Reshaping a minibinder for streptothricin hydrolase

The target is streptothricin hydrolase: MNILIDVQNEYFAGKLKVTYPNPSNSLNNILKVMDYAKENNIIIIVVQHTSLWGETFVKGTKEWEIHLEILKKHYDYIIEKNKPSSFHKTNLEEILKKENIAGIVISGYMTQMCCDTTARVAFHKNYVVEFLSDATGTVDVQNYAGTITSKELHNATLITQSLKFSHVLSSDEWMGIKK

The starting binder, and first lead, is: NLYFARLNLRNLKEMLGILESHYAEVKAEGPTKDNVKAAHFDSIAIRRVRRSIRRAKREVRRAAREAGEPAD

The two are predicted to dock like this:
Amino acid sequence: MNILIDVQNEYFAGKLKVTYPNPSNSLNNILKVMDYAKENNIIIIVVQHTSLWGETFVKGTKEWEIHLEILKKHYDYIIEKNKPSSFHKTNLEEILKKENIAGIVISGYMTQMCCDTTARVAFHKNYVVEFLSDATGTVDVQNYAGTITSKELHNATLITQSLKFSHVLSSDEWMGIKK
Amino acid sequence: NLYFARLNLRNLKEMLGILESHYAEVKAEGPTKDNVKAAHFDSIAIRRVRRSIRRAKREVRRAAREAGEPAD
Repeated sequence: MNILIDVQNEYFAGKLKVTYPNPSNSLNNILKVMDYAKENNIIIIVVQHTSLWGETFVKGTKEWEIHLEILKKHYDYIIEKNKPSSFHKTNLEEILKKENIAGIVISGYMTQMCCDTTARVAFHKNYVVEFLSDATGTVDVQNYAGTITSKELHNATLITQSLKFSHVLSSDEWMGIKK
Repeated sequence: NLYFARLNLRNLKEMLGILESHYAEVKAEGPTKDNVKAAHFDSIAIRRVRRSIRRAKREVRRAAREAGEPAD
């Protein structure tokens, strides 16, 4: 089952513009994966984040809306969340059980936040997790804990994921496309 | 390096075991619309993970040669 996490306008034209991998490329890879999933009868869940506080992902704003290119394609479910885990106070696990799913495929934003959190929770719930390296992405971060580039943060997250929680692979590798 | 190549292969084999067990369970429950769909998804995922395992085995052999160690 494919989970498209938080593919919302905030990450493209809002305050949290994704910079690595190139967001046009990661979006294109998400769209290709959606087409492949439809062709192979693989369930697609769209996850929409709503912030209860703050300036980003504000419900009803343009930035909060799912990216139009996602909405143009086939998907089976849409769910709303207000915390990083797509499982927290959502019907995601009810859908997984209804569809009798053993495996989850992660794409969307941000790599180290909602994608990483959802992947780790799914792993601990005994789902097989595949994490798409070129269909995820993040931003530069500077705060009290330190400074890190989006490339470093993305790659560090992928490395950590691959040590236990998920199989990290490209969207082409997932689709079985030889290069 | 060889340690991480072996770890990756072990993790992929564990993932395959989970999928194969789930597939067998779904098949044993009999053919319903939902079970046929779930079995189809599992079969696709199993083929994909098996492909990843073949690649991971090649990486272990390559890393073992570079380390001067046996692949097993």

Every structure here is modelled, and every effect on binding is a computed judgment of the interface rather than a measurement.

Q: What happens when the binder takes L7W in helix 1 and A38N in helix 2?

A: The mutant is predicted to bind worse. In the starting binder, Leu7 grazes target Leu163 and Ala38 rests against target Asn100. Both replacements are larger and may crowd the interface, but the mutant cannot be placed reliably, and neither mutation can be singled out.

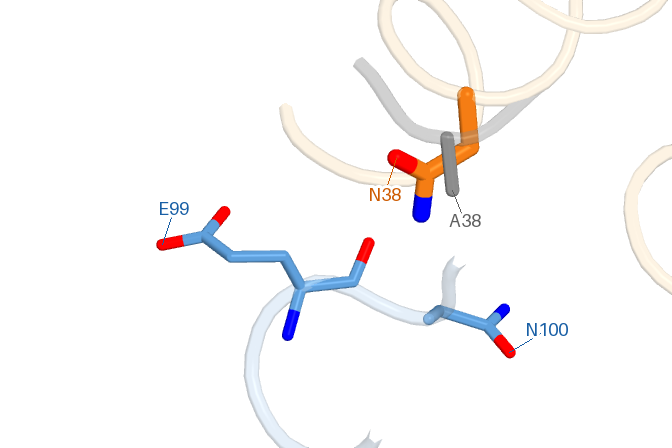
A38N beside target Glu99 and Asn100, with the old side chain in gray, the new one in orange and target residues in blue. Only one of the repeated predictions is pictured each time, with dashes for its possible hydrogen bonds; the text goes by what most predictions agree on, which may be fewer bonds.

Q: How do M15Y and L19G, a turn apart on helix 1, fare?

A: They are computed to be strongly unfavorable. Binder Met15 lies against target Val128, Ser166 and His167, and binder Leu19 against target Ala102 and Val128. No dependable complex emerges, but a rigid ring may fit poorly where methionine bends, while glycine removes nonpolar surface and tends to loosen helices.

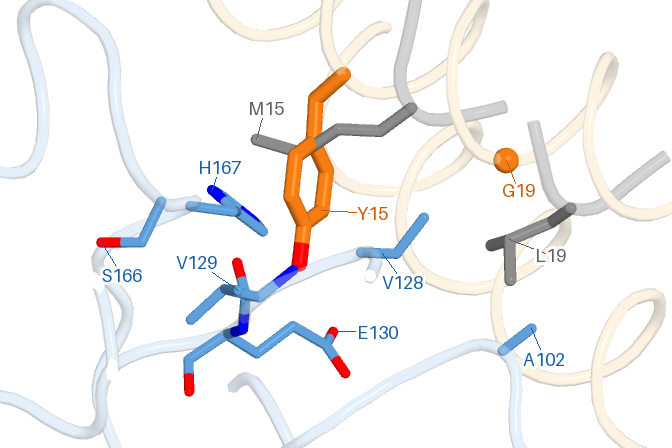
M15Y and L19G near target Ala102, Val128, Ser166 and His167.

Q: What does A38S do on its own in helix 2?

A: Predicted binding is about the same, and the mutation is not kept. Serine preserves alanine's contact with target Asn100 and adds a hydrogen bond to its backbone. Meanwhile binder Arg51 loses its bond to the backbone of target Glu173, which may offset the gain.

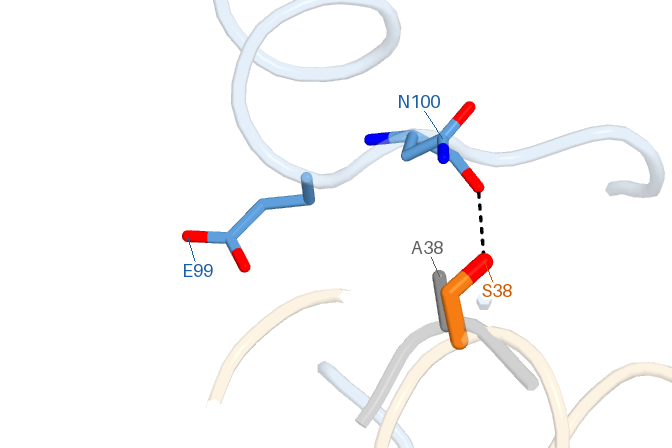
A38S next to target Glu99 and Asn100.

Q: And H40R, also in helix 2?

A: It is computed to be roughly neutral, so the current lead stands. Binder His40 only brushes target Asn40 and Asn41, whereas arginine lies along target Asn40 and hydrogen bonds to its side chain and backbone. Binder Arg48, however, stops packing against target Glu130. The new bonds may be worth little because they compete with water.

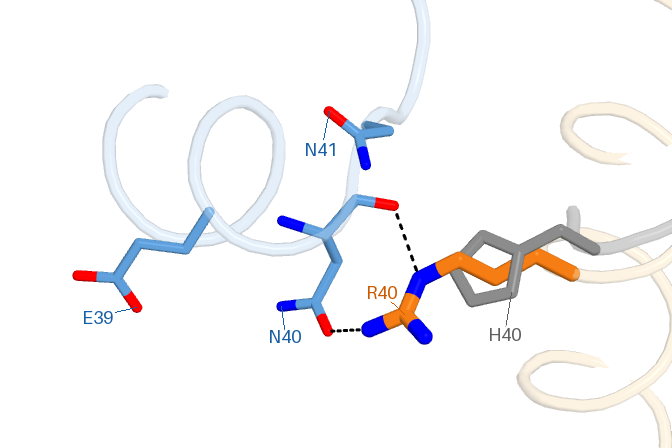
H40R with target Glu39, Asn40 and Asn41.

Q: Suppose helix 2 carries R48K and R51Q. What follows?

A: This mutant is predicted to bind far worse. Binder Arg48 forms a salt bridge with target Glu130 and leans on target Trp174, while binder Arg51 bonds to the backbone of target Glu173. Lysine keeps the charge and glutamine can still hydrogen bond, but neither has arginine's broad, flat tip. That may matter, although the mutant's placement is too uncertain to tell.

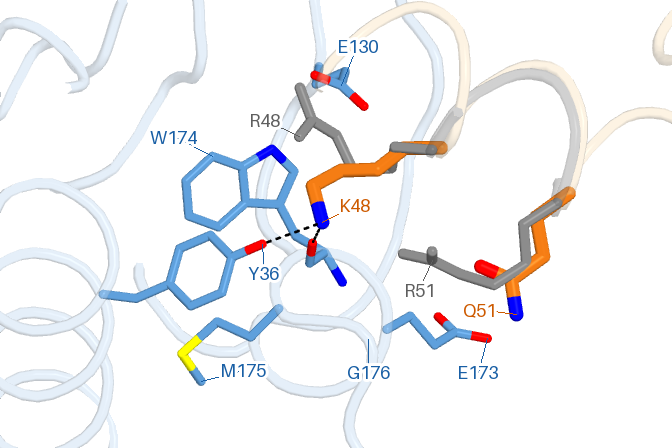
R48K and R51Q near target Glu130, Glu173 and Trp174.

Q: What is the effect of M15T in helix 1?

A: It is computed to be unfavorable. Threonine still meets target Val128 but gives up methionine's contacts with target Ser166 and His167, probably because it is too short to span the patch. Binder Arg48 also loses its packing against target Glu130, and binder Arg51 its bond to target Glu173.

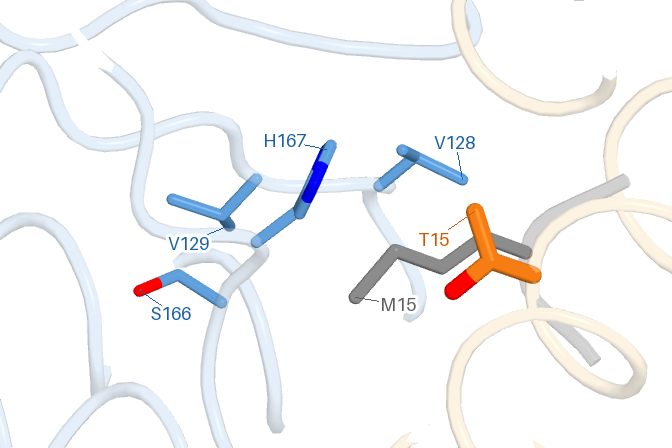
M15T facing target Val128, Ser166 and His167.

Q: How does helix 1 respond to a pair of aromatic rings, L7F and N11Y?

A: Much worse binding is predicted. Binder Leu7 has only a glancing contact with target Leu163, but binder Asn11 hydrogen bonds to that residue's backbone. Tyrosine is probably too long to reproduce the bond. Without a trustworthy model of the complex, either ring could be responsible.

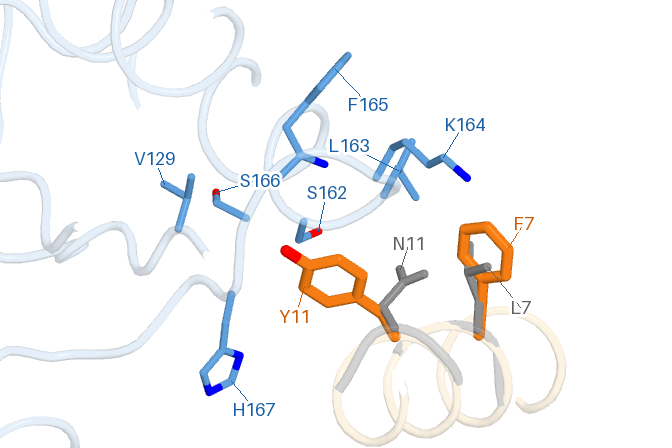
N11Y and L7F near target Ser162, Leu163 and Lys164.

Q: What about the helix 1 neighbors N11L and L12Y?

A: The pair is computed to be unfavorable. Binder Tyr12 sits against target His167, as leucine did. Binder Leu11, with no polar tip, loses the bond to target Leu163 and only skims the surface. The disturbance appears to spread, since binder Glu14 loses its salt bridge with target Lys164 and binder Met15 its contact with target Ser166.

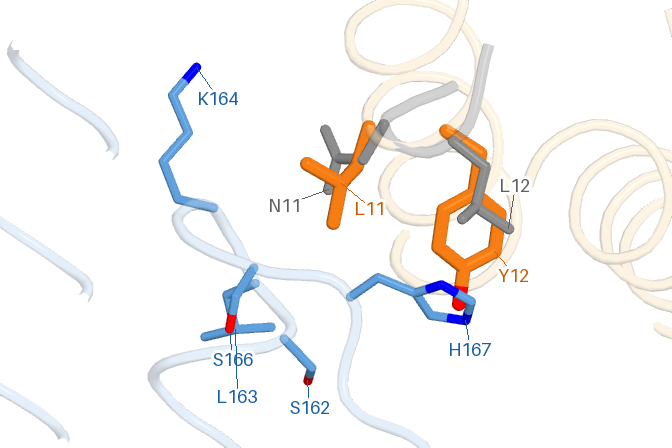
N11L and L12Y beside target Leu163, Lys164 and His167.

Q: What comes of K37R and I44M in helix 2?

A: The mutant is predicted to bind better and becomes the current lead. Binder Lys37 and Ile44 hardly reach the target. Now Arg37 forms a salt bridge with target Glu99 and lies against target Asn41 and Ile43, while binder Met44 settles on target Asn40 and Ile42. Longer reach plausibly helps, though the credit cannot be divided. Among other shifts, binder Glu29 gains a hydrogen bond to target Asn100, and binder Phe41 meets target Val105.

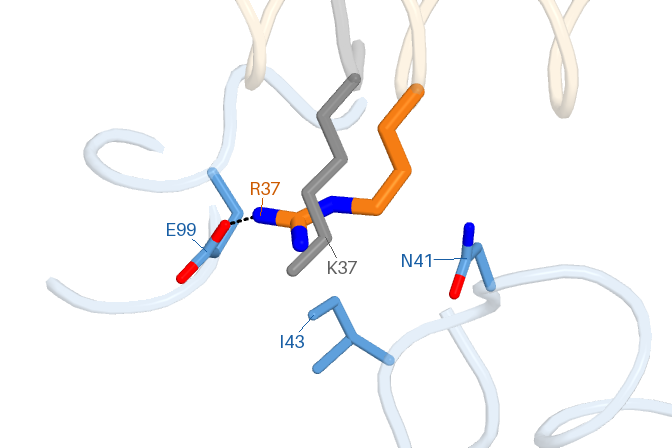
K37R with target Asn41, Ile43 and Glu99.

Q: On that background, how do H40Y and M44E in helix 2 perform?

A: They are computed to be unfavorable. Binder Tyr40 gains a hydrogen bond to target Asn40, but binder Glu44 finds no lasting partner where methionine covered target Asn40 and Ile42. A carboxylate is likely a poor match for nonpolar isoleucine. The bond from binder Glu29 to target Asn100 also disappears.

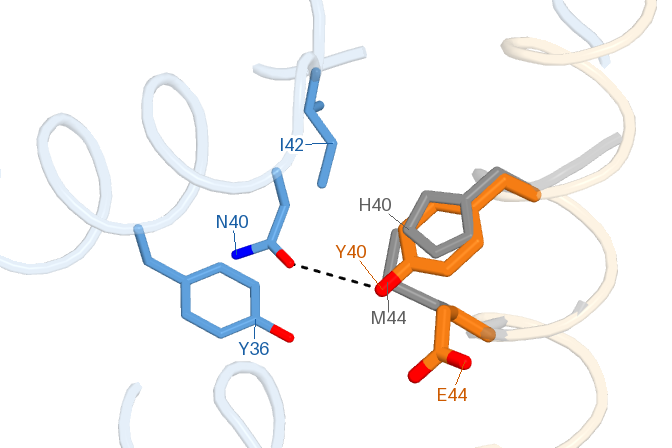
M44E and H40Y near target Tyr36, Asn40 and Ile42.

Q: What if helix 2 combines the reversion R37K with F41R?

A: Little change in binding is predicted, and the current lead keeps Arg37 and Phe41. Lysine gives up the salt bridge to target Glu99. Binder Arg41 trades phenylalanine's contacts with target Ile42, Gly103 and Val105 for packing against target Ile101 and a bond to the backbone of target Glu99. One mutation may be compensating for the other.

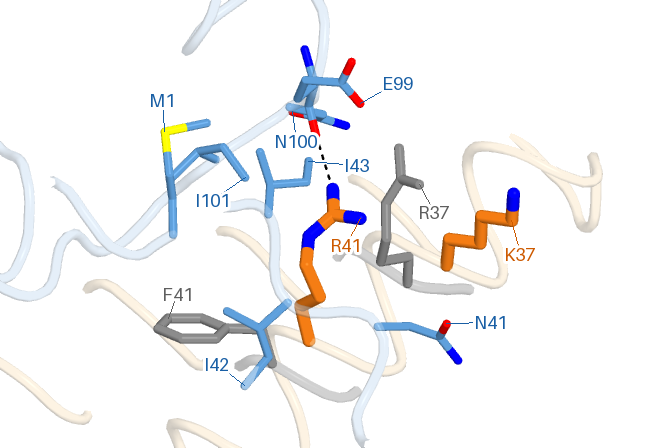
F41R and R37K among target Ile42, Glu99 and Ile101.

Q: How do L12V and E29I, both in helix 1, compare with the current lead?

A: Predicted binding is worse. Binder Val12 scarcely reaches target His167, which leucine rested on, and binder Ile29 cannot make glutamate's hydrogen bond to target Asn100. Binder Asn35 loses its bond to that asparagine too. Either the lost packing or the lost polar contacts could explain the decline.

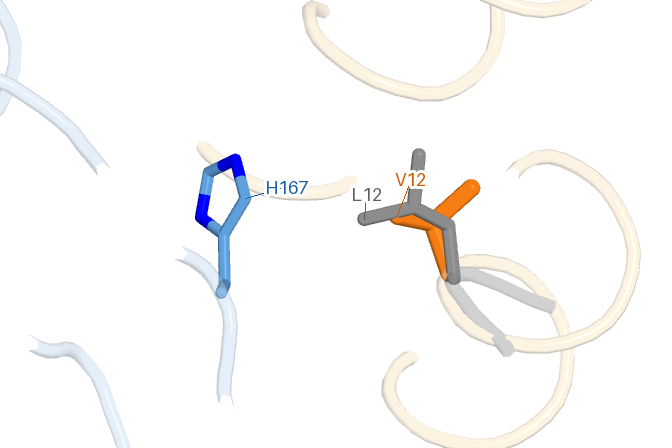
L12V opposite target His167.

Q: Does L19V in helix 1 make a difference?

A: Yes, it is computed to be unfavorable. Leucine and valine each contact target Val128, so the contacts do not explain the result. Valine's shorter reach and lower preference for helices are possible reasons.

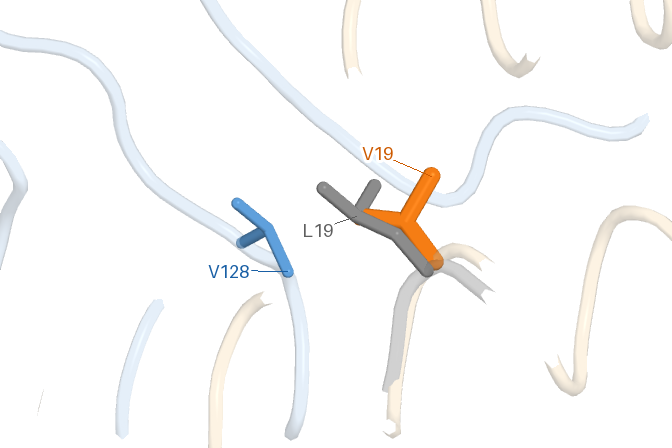
L19V beside target Val128.

Q: What results from H22L in helix 1 with R48F in helix 2?

A: The mutant is predicted to bind much worse. Binder His22 hydrogen bonds to the side chain and backbone of target Asn100, and binder Arg48 pairs with target Glu130. The new arrangement is uncertain, but nonpolar side chains can supply neither interaction, which probably accounts for the loss.

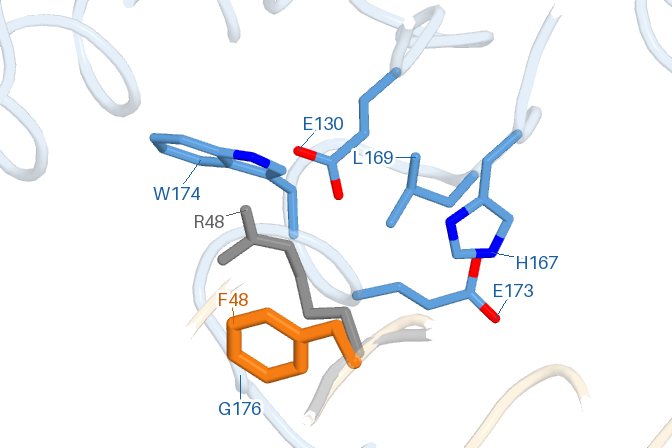
R48F, laid onto the earlier design's pose, near target Glu130, Glu173 and Trp174.

Q: How does a proline in helix 2, D34P, affect the design?

A: It is computed to be favorable and joins the current lead. Binder Asp34 holds a negative charge close to target Glu99, which is also negative, whereas proline rests against that glutamate. Relief of repulsion is the likely benefit. Proline often disrupts helices, but is usually tolerated near their start, where this one appears to sit.

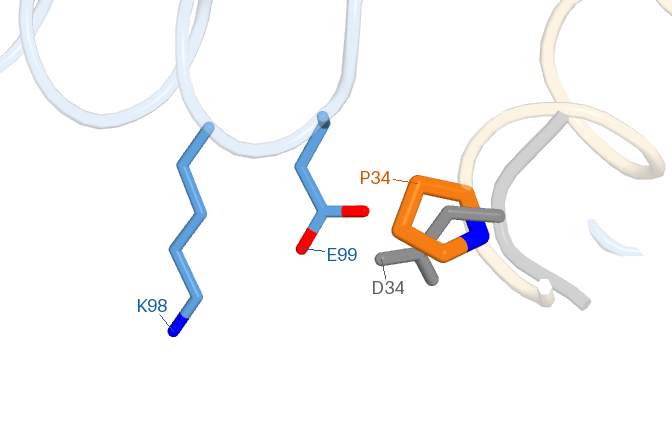
D34P next to target Lys98 and Glu99.

Q: What do H22N and E29P do in helix 1?

A: Together they are predicted to weaken binding. Binder Asn22 keeps histidine's bond to the backbone of target Asn100 and its contact with target Ala102, but loses the bond to the Asn100 side chain, as does binder Pro29. Binder Pro34 also leaves target Glu99. New contacts, including binder Val26 against target Asn100, apparently fail to compensate.

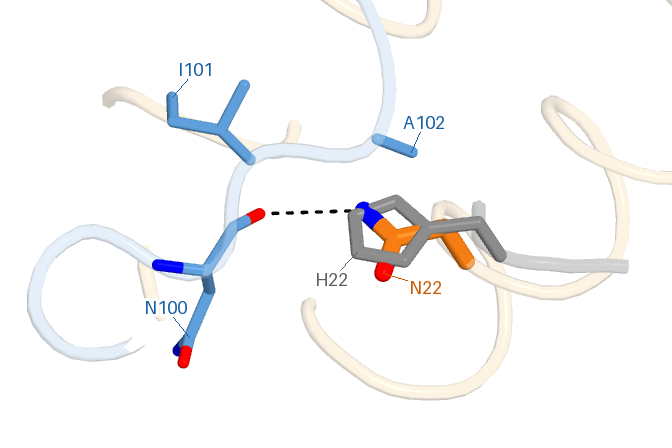
H22N with target Asn100, Ile101 and Ala102.

Q: How does the binder fare with H22V in helix 1 and N35H in helix 2?

A: The combination is computed to be highly unfavorable. Binder His35 keeps asparagine's hydrogen bond to target Asn100 and adds packing there. Binder Val22 touches target Ala102 but has lost all of histidine's hold on Asn100, making it the likelier cause, though this is not isolated. Binder Glu29, Pro34 and Ser52 lose contacts as well.

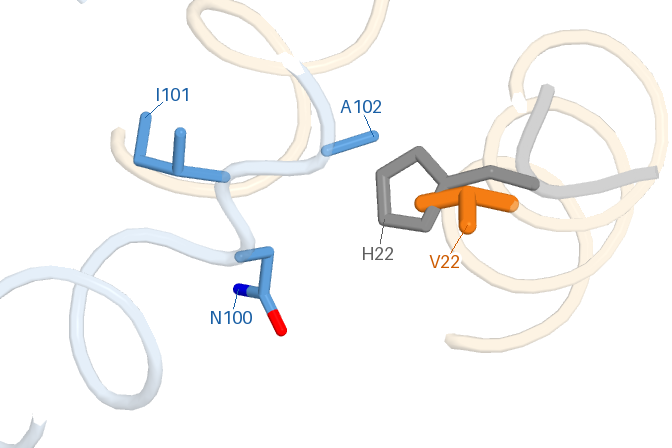
H22V facing target Asn100, Ile101 and Ala102.

The best design of the series carries K37R, I44M and D34P. Its interface is modelled with confidence, and it is predicted to bind far better than the starting binder.

Its sequence is: NLYFARLNLRNLKEMLGILESHYAEVKAEGPTKPNVRAAHFDSMAIRRVRRSIRRAKREVRRAAREAGEPAD

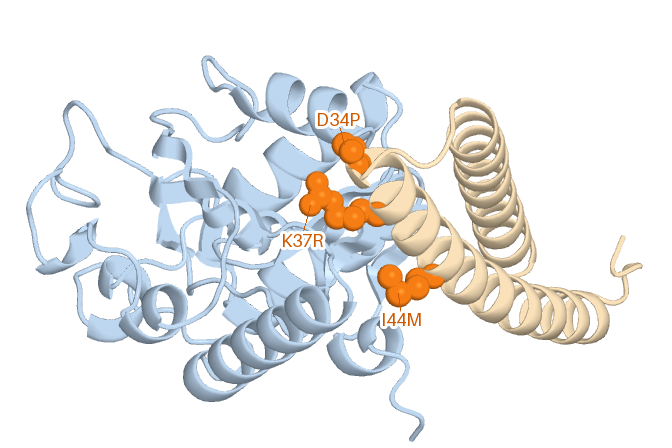
The whole final complex, with the target in pale blue, the binder in pale orange and side chains that differ from the start as orange spheres.

On binder helix 1, the predictions favor a long, flexible Met15 across target Val128, Ser166 and His167, with leucine rather than valine at position 19. Paired mutations suggest, less directly, keeping binder His22 and Glu29 to hydrogen bond with target Asn100, binder Asn11 for the backbone of target Leu163, and binder Leu12 against target His167.

On helix 2, they favor an uncharged Pro34 beside target Glu99, and binder Arg37 together with Met44, which reach target Glu99 and Ile42 respectively. Binder Arg48, which meets target Glu130 and Trp174, seems worth preserving, although it is only ever changed alongside another residue. Binder position 38 accepts alanine or serine, and position 40 histidine or arginine.

The predictions argue against negative charge near target Glu99 or Ile42, shorter side chains over target Val128, bulky rings near target Leu163, and nonpolar replacements for the binder's polar anchors. An added hydrogen bond alone is not enough to improve computed binding.